Interviewer: Which surface does this minibinder cover? The target is ribosomal protein S18-alanine N-acetyltransferase from an Armatimonadota bacterium.

Target sequence: MRLEDIEHVSRLERRCYTLPWSSSAYVTEVGNPNAYYITAQDSHGTIVGYAGMWVIMDEVHITTIAVDPDRRGLKIGERLLMDILEEGISRGATRATLEVRERNTVAHNLYLKYGFEDVAVRKNYYSDNGENAVIMWANNLVSPEYQAMLRDHKQRLIAGS

Starting binder: MDRIAKYLLRRLKTYYEAFRESGSERDYRYFREAYEKTFRYLSENYGEENAKEILKKFFKELQ

Modelled complex:
Amino acid sequence: MRLEDIEHVSRLERRCYTLPWSSSAYVTEVGNPNAYYITAQDSHGTIVGYAGMWVIMDEVHITTIAVDPDRRGLKIGERLLMDILEEGISRGATRATLEVRERNTVAHNLYLKYGFEDVAVRKNYYSDNGENAVIMWANNLVSPEYQAMLRDHKQRLIAGS
Amino acid sequence: MDRIAKYLLRRLKTYYEAFRESGSERDYRYFREAYEKTFRYLSENYGEENAKEILKKFFKELQ
């Protein structure tokens, strides 16, 4: 994610989230050495999704994964998650965590597919509608089993494109 | 306070409350680990004395 992407990312975020980050928050994140923010673009250079994380000590903290509502069902979210996890592993992370809306079954199922498991529920976490958050962890990113699973998922993504 | 520090404190509250509700050893482990990592991050970025004061105030507000 480059500074010139932030205007477009902010417009897309307002379509994806009821509680969006400000453009100035994204400027801060692009300059953060602990952070990694990416965009997914179509063949015309249109931003159709984005994702971000922090790497803090040995942990990936996924801050956002968003896909244009009009571009869902094209595996864009899964490709973004794969890139985030690969970068986190390359930076020395051994674990990953995130928060997901309890009713977001599509995202929740994607995280389960990538070895995340439910750890906690935070009641009334989202201030817009009082929705609960499910806290998820993938606890063993460096194991041969996890890395083999990640490679298998990546091969299936490539084959399915 | 920076965005990562705010996130780590929010996470710490989440695991503290989860442990208080369940009393389970798994939830205690997640709470303890969150405390240790939050303290280490705060100590490295704000100094150990400030980290202690931030966490003291944090837990006082949760009572």
């Amino acid at each position: 994610m480059r500074l010139e992407d932030i205007e477009h990312v902010s417009r897309l975020e307002r379509r994806c989230y009821t509680l969006p980050w400000s453009s100035s928050a994204y400027v801060t994140e692009v300059g953060n050495p602990n952070a990694y923010y990416i965009t997914a673009q179509d063949s015309h250079g249109t931003i159709v999704g984005y994702a971000g994380m922090w790497v803090i000590m040995d942990e990936v903290h996924i801050t956002t994964i968003a896909v244009d509502p009009d571009r869902r069902g094209l595996k864009i979210g899964e490709r973004l998650l794969m890139d985030i996890l690969e970068e986190g592993i390359s930076r020395g992370a051994t674990r990953a965590t995130l928060e997901v809306r309890e009713r977001n079954t599509v995202a929740h199922n994607l995280y389960l597919k990538y070895g995340f498991e439910d750890v906690a529920v935070r009641k009334n976490y989202y201030s817009d509608n009082g929705e609960n958050a499910v806290i998820m962890w993938a606890n063993n990113l460096v194991s041969p089993e996890y890395q083999a699973m990640l490679r298998d998922h990546k091969q299936r993504l490539i084959a399915g494109s | 306070m920076d965005r990562i520090a705010k996130y780590l404190l929010r996470r710490l509250k989440t695991y503290y409350e989860a442990f208080r509700e369940s009393g389970s050893e798994r939830d205690y482990r997640y709470f303890r680990e969150a405390y240790e990592k939050t303290f280490r991050y705060l100590s490295e970025n704000y100094g150990e004395e400030n980290a202690k004061e931030i966490l003291k105030k944090f837990f006082k507000e949760l009572q």

Designer: Mostly strands, plus nearby loops and a stretch of helix. The binder's first two helices lie across the target's hydrophobic Trp54, Ile56, Met57, Val119 and Trp137, amid its charged Glu29, Asp58, Glu59, Arg95 and Arg122. Every structure and binding outcome here is a prediction, with no measurement behind it.

Interviewer: Starting from that binder as the running best, would Lys37Glu make it hold the target more firmly?

Designer: No, far less firmly, by prediction. The binder's Lys37 rests against the target's Met57 and forms salt bridges with its Asp58 and Glu59. The variant has no reliable bound structure, plausibly because glutamate turns that attraction into repulsion.

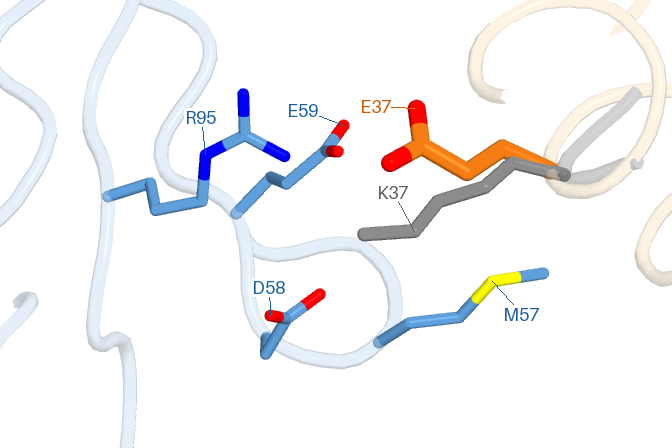
Lys37Glu overlaid on the earlier pose near the target's Asp58 and Glu59, with the old side chain gray, the new one orange and target residues blue. The close-ups each come from a single predicted structure, whose polar contacts are dashed; the discussion ignores those that don't recur across predictions.

Interviewer: Are Arg10Tyr and Thr14Tyr together likely to hurt the interaction?

Designer: Yes, they are predicted to hurt it badly. The binder's Arg10 hydrogen-bonds to the target's Tyr125, and its Thr14 to the target's Arg122. With both replaced, no convincing pose emerges. Two bulky rings may crowd this patch, though neither can be blamed individually.

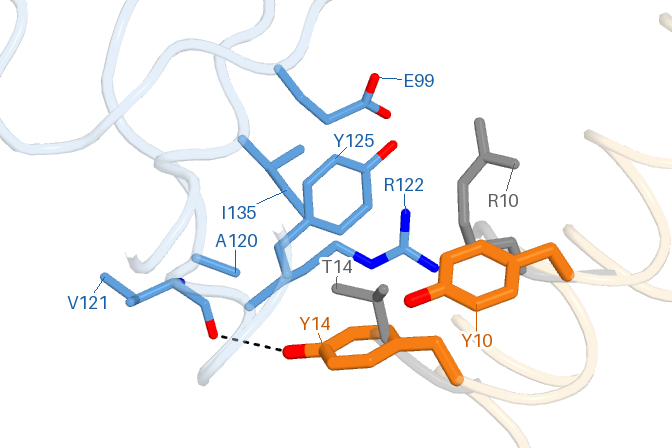
Arg10Tyr and Thr14Tyr near the target's Arg122, Tyr125 and Ile135.

Interviewer: How does Tyr30His change binding?

Designer: It erodes predicted binding. The binder's Tyr30 lies against the target's Val119 and Trp137 and hydrogen-bonds to its Asn139. Histidine keeps only the valine contact, probably because it lacks tyrosine's reach. Small gains along the first helix apparently don't compensate.

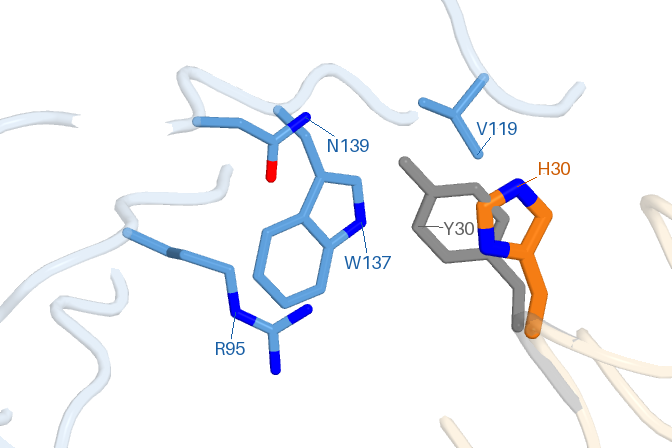
Tyr30His with the target's Val119, Trp137 and Asn139.

Interviewer: Could Tyr35Lys with Arg40Glu cost the binder some grip?

Designer: No, the modelled grip stays about as before. Binder position 35 has no lasting target contact either way, and position 40 touches the target's Met57 with either charge. The binder's Lys37 loses its salt bridge to the target's Glu59, while some packing appears elsewhere. Neither mutation is kept.

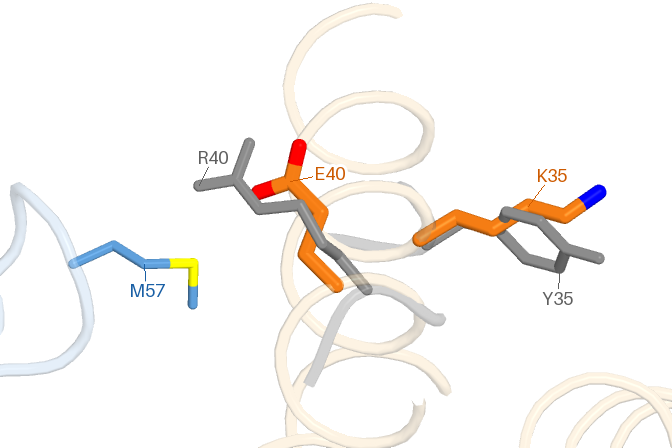
Arg40Glu and Tyr35Lys, shown with the target's Met57.

Interviewer: Would Arg11Leu give a firmer hold?

Designer: Yes, the computed hold is firmer. The binder gives up Arg11's salt bridge with the target's Glu59, and leucine settles against the target's Ile135. The binder's Leu8 also picks up the target's Ile56. Hydrophobic packing seems worth more here than the charge pair. This becomes the running best.

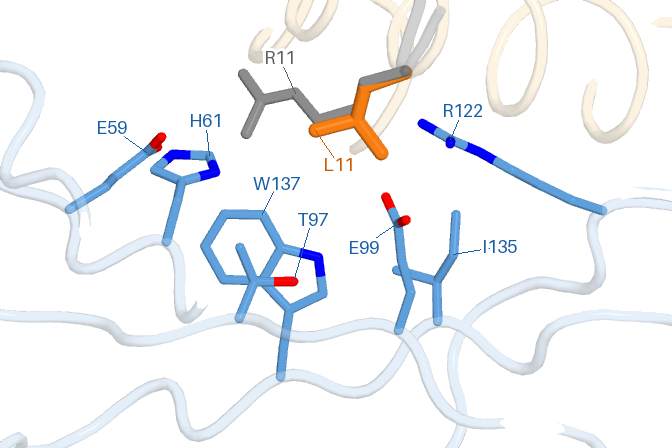
Arg11Leu with the target's Glu59, Ile135 and Trp137.

Interviewer: Is the pair Arg3Gln and Arg26Asn likely to harm the interaction?

Designer: Yes, the prediction is weaker binding. At binder position 3, a salt bridge with the target's Glu29 becomes a neutral hydrogen bond, though contact with its Trp54 survives. The binder's Arg26 hydrogen-bonds to the backbone of the target's Asp118 and Val119, whereas the shorter asparagine finds no stable partner. Either loss could be responsible.

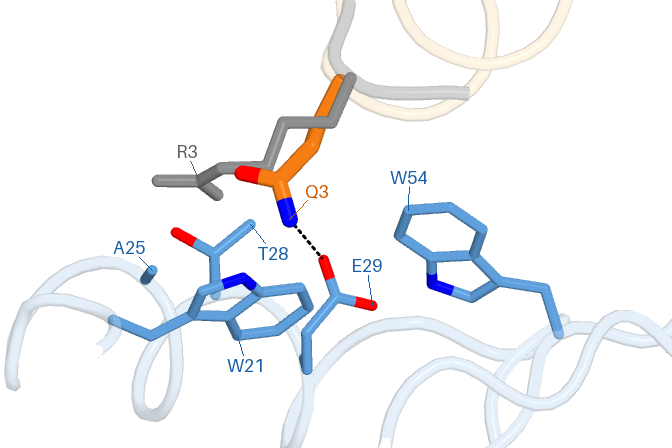
Arg3Gln near the target's Glu29 and Trp54.

Interviewer: What do Glu17Arg and Arg26Lys do to binding?

Designer: They weaken it in the model. Binder position 17 has no persistent target contact before or after. Lys26 only grazes the target's Asp118, and the backbone hydrogen bonds disappear. That suggests positive charge alone cannot replace arginine's branched set of hydrogen-bond donors, although the trial doesn't isolate this mutation.

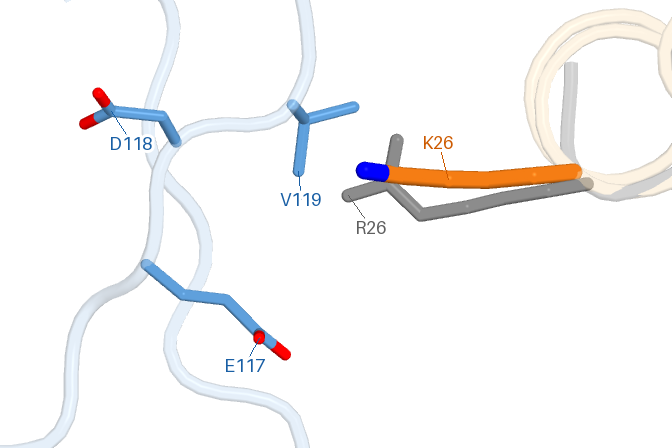
Arg26Lys beside the target's Glu117, Asp118 and Val119.

Interviewer: Might Tyr7Thr with Tyr30Val loosen the grip?

Designer: Yes, the expected grip is far looser, and the binder cannot be placed with confidence. Its Tyr7 packs against the target's Trp54 and His61 and hydrogen-bonds to that histidine, while its Tyr30 covers the target's Val119 and Trp137. Short, branched side chains probably leave both patches unfilled.

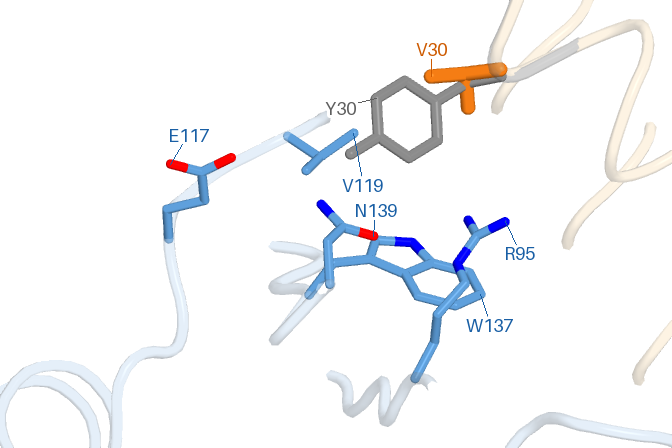
Tyr30Val overlaid on the earlier pose near the target's Val119, Trp137 and Asn139.

Interviewer: With Arg10Glu and Glu33Asn, would the binder hold on more firmly?

Designer: Yes, far more firmly, according to the prediction. In the running best, the binder's Arg10 sits near the target's Arg122, positive beside positive. Glutamate makes that a salt bridge. Binder position 33 trades a salt bridge with the target's Arg95 for a hydrogen bond to its Glu59, and the binder's Tyr15 gains contact with the target's Ile135. Relieving the repulsion is an appealing explanation, but the mutations arrive together. Both enter the running best.

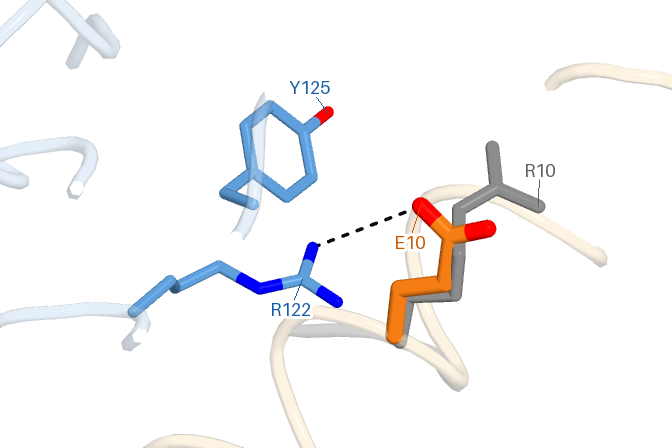
Arg10Glu with the target's Arg122 and Tyr125.

Interviewer: Are Tyr7Asn and Lys37Asp likely to damage the interaction?

Designer: Yes, severely, in the model, which yields no dependable pose. The binder loses the ring lying against the target's Trp54 and His61, and an acid replaces the lysine that pairs with the target's Asp58 and Glu59. The latter echoes Lys37Glu, though both mutations may contribute.

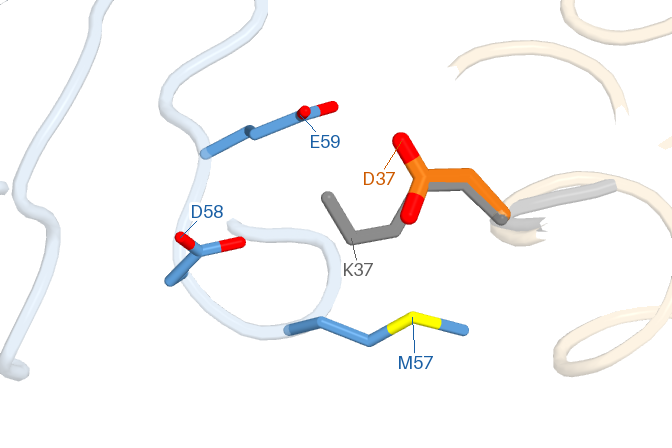
Lys37Asp overlaid on the earlier pose near the target's Met57, Asp58 and Glu59.

Interviewer: Briefly, how do Tyr7Trp and Lys37Phe affect binding?

Designer: They sharply erode predicted binding, leaving the pose uncertain. Tryptophan keeps binder position 7 aromatic but may be too large beside the target's Trp54 and His61. Phenylalanine cannot form lysine's salt bridges with the target's Asp58 and Glu59. Since they come together, this doesn't settle whether tryptophan alone fits.

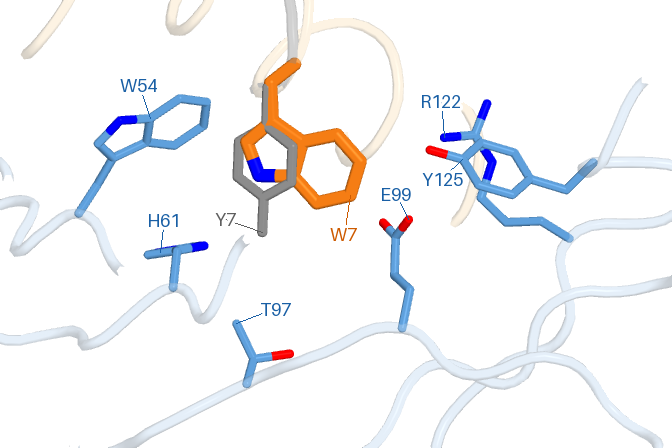
Tyr7Trp overlaid on the earlier pose near the target's Trp54 and His61.

Interviewer: Could Tyr7His with Lys56Glu cost some grip?

Designer: No, the computed grip tightens. The binder's His7 keeps tyrosine's packing against the target's Trp54 and His61, along with the hydrogen bond. Binder position 56, in the third helix, has no consistent target contact with either residue. The contacts therefore don't explain the gain. Both mutations pass into the running best.

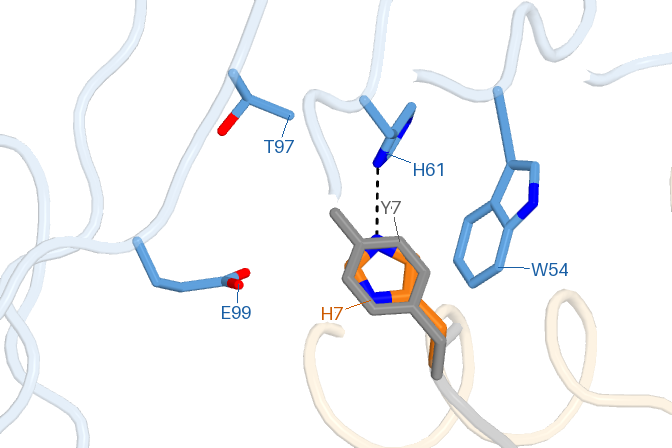
Tyr7His with the target's Trp54 and His61.

Interviewer: Would Arg26Met and Arg40Asn make the hold firmer?

Designer: No, it is predicted to be less firm. The binder's Arg26 hydrogen-bonds to the backbone of the target's Asp118 and leans on its Val119, and methionine does neither. The binder's Asn40 still touches the target's Met57, so position 26 is the likelier cause.

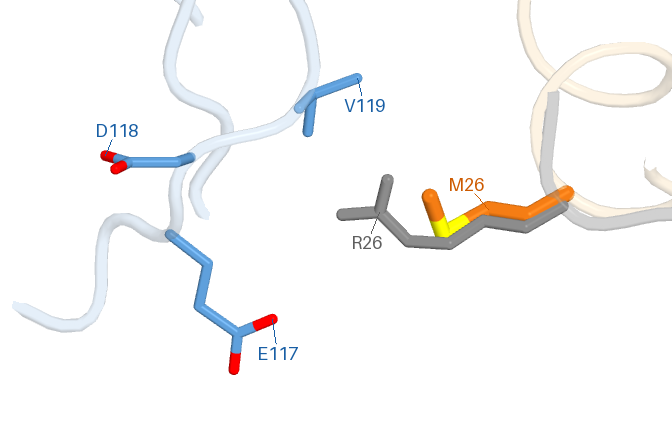
Arg26Met near the target's Asp118 and Val119.

Interviewer: Should I expect Arg3Glu with Arg40Glu to hurt the interaction?

Designer: Yes, the predicted damage is large, with no trustworthy pose. The binder's Arg3 pairs with the target's Glu29 and lies against its Trp54, so glutamate would put acid beside acid. Arg40Glu appeared earlier in a roughly neutral pair, which points toward position 3 without proving it.

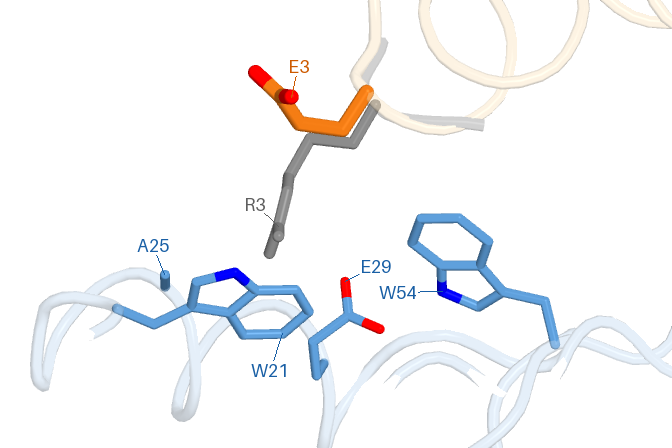
Arg3Glu overlaid on the earlier pose near the target's Glu29 and Trp54.

Interviewer: What does His7Gly do to binding?

Designer: It greatly weakens modelled binding, and no clear pose remains. Glycine has no side chain to meet the target's Trp54 and His61, and its flexibility may also unsettle the helix. As a lone mutation, it shows that the prediction depends on binder position 7.

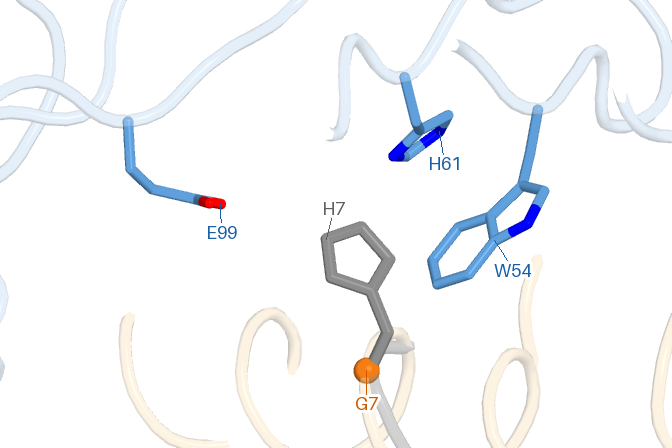
His7Gly overlaid on the earlier pose near the target's Trp54 and His61.

Interviewer: Could Glu10Leu with Arg40Glu give away some grip?

Designer: Yes, the predicted grip loosens. The binder's Leu10 touches the target's Arg122 and Tyr125 but cannot keep the salt bridge. The binder's Thr14 gains a hydrogen bond to that arginine, while its Tyr15 loses the target's Ile135. Position 40 still meets the target's Met57, so the missing charge pair is the more probable cause.

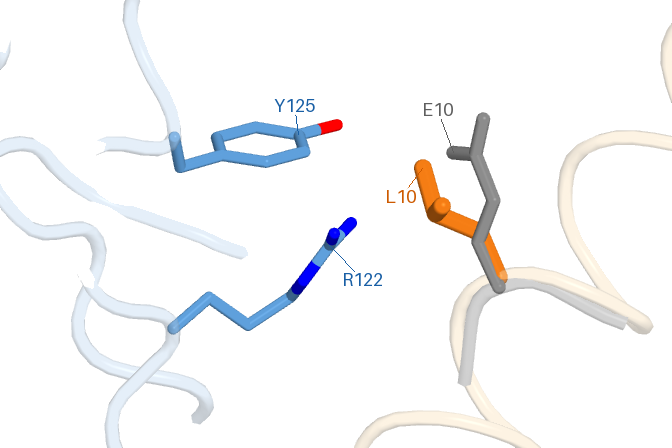
Glu10Leu with the target's Arg122 and Tyr125.

Interviewer: Would the binder hold more firmly with Leu8Asn and Tyr15Lys?

Designer: No, far less firmly in the prediction, which finds no secure placement. The binder's Leu8 rests on the target's Ile56, and its Tyr15 covers the target's Ala120 and Ile135 while hydrogen-bonding to Trp137. Polar and charged replacements probably suit these hydrophobic partners poorly.

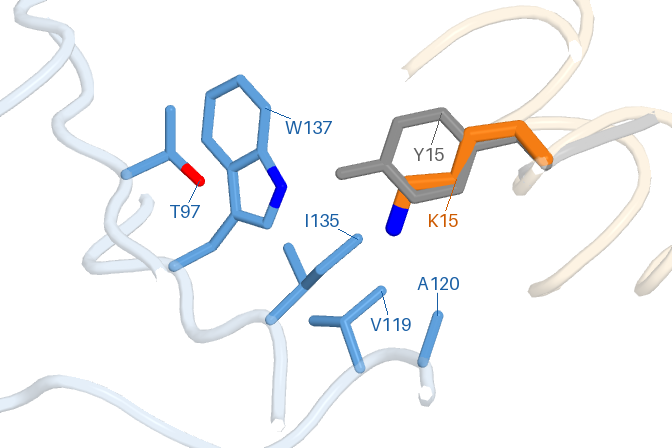
Tyr15Lys overlaid on the earlier pose near the target's Ala120, Ile135 and Trp137.

Interviewer: Are Tyr15Arg and Arg40Tyr likely to hurt the interaction?

Designer: Yes, computed binding falls steeply, again without a credible pose. Arginine brings charge to where the binder's Tyr15 meets the target's Ala120, Ile135 and Trp137. Position 40 kept its contact with the target's Met57 as glutamate or asparagine, so I suspect position 15, though a bulky Tyr40 could also interfere.

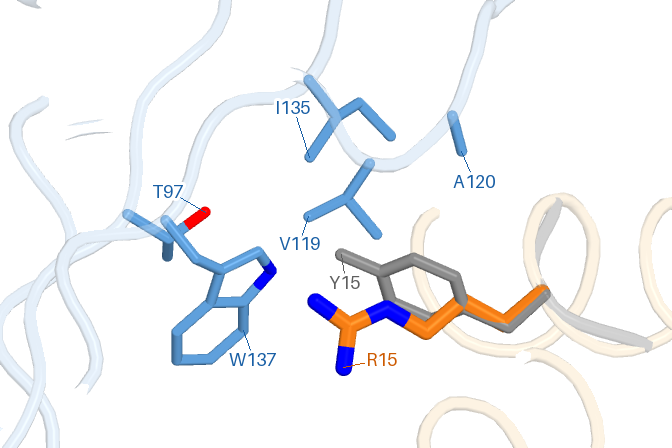
Tyr15Arg overlaid on the earlier pose near the target's Ala120, Ile135 and Trp137.

Interviewer: Which design is best overall?

Designer: The one carrying Tyr7His, Arg10Glu, Arg11Leu, Glu33Asn and Lys56Glu. It is predicted to bind far better than the start, with a confidently modelled interface.

Final binder: MDRIAKHLLELLKTYYEAFRESGSERDYRYFRNAYEKTFRYLSENYGEENAKEILEKFFKELQ

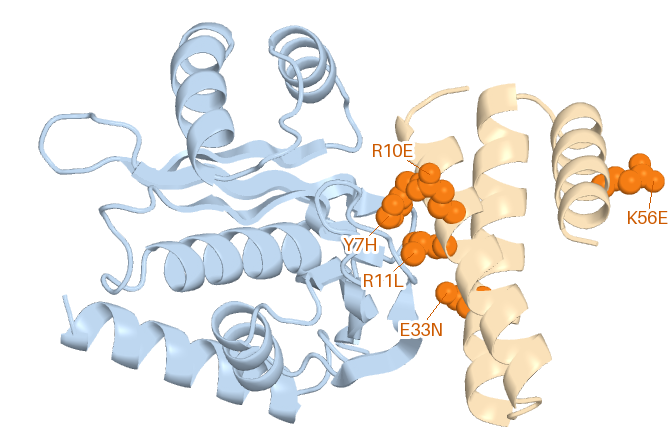
The whole final complex, with the target pale blue, the binder pale orange and side chains that differ from the start as orange spheres.

Interviewer: What does this target want from a binder?

Designer: The predictions favor well-fitted rings and hydrophobic side chains, with matching charges around them. Binder position 7 suits histidine or tyrosine against the target's Trp54 and His61, with the binder's Ile4 and Leu8 covering the target's Ile56. Tyrosines at binder positions 15 and 30 combine packing and hydrogen bonding around the target's Trp137. Leucine is favored over arginine at position 11, although its own contact with the target's Ile135 doesn't persist in the final model.

Among the polar contacts, the predictions favor the binder's Arg3 facing the target's Glu29, Glu10 facing the target's Arg122, and Lys37 facing the target's Asp58 and Glu59. The binder's Arg26 reaches the target's backbone at Asp118, and its Asn33 hydrogen-bonds to the target's Glu59. Several of these preferences rest on paired mutations, so they are tentative.

The predictions argue against acids at binder positions 3 and 37, loss of the ring at 7, positive charge at 15, replacement of the arginine at 26, and shorter side chains at 30.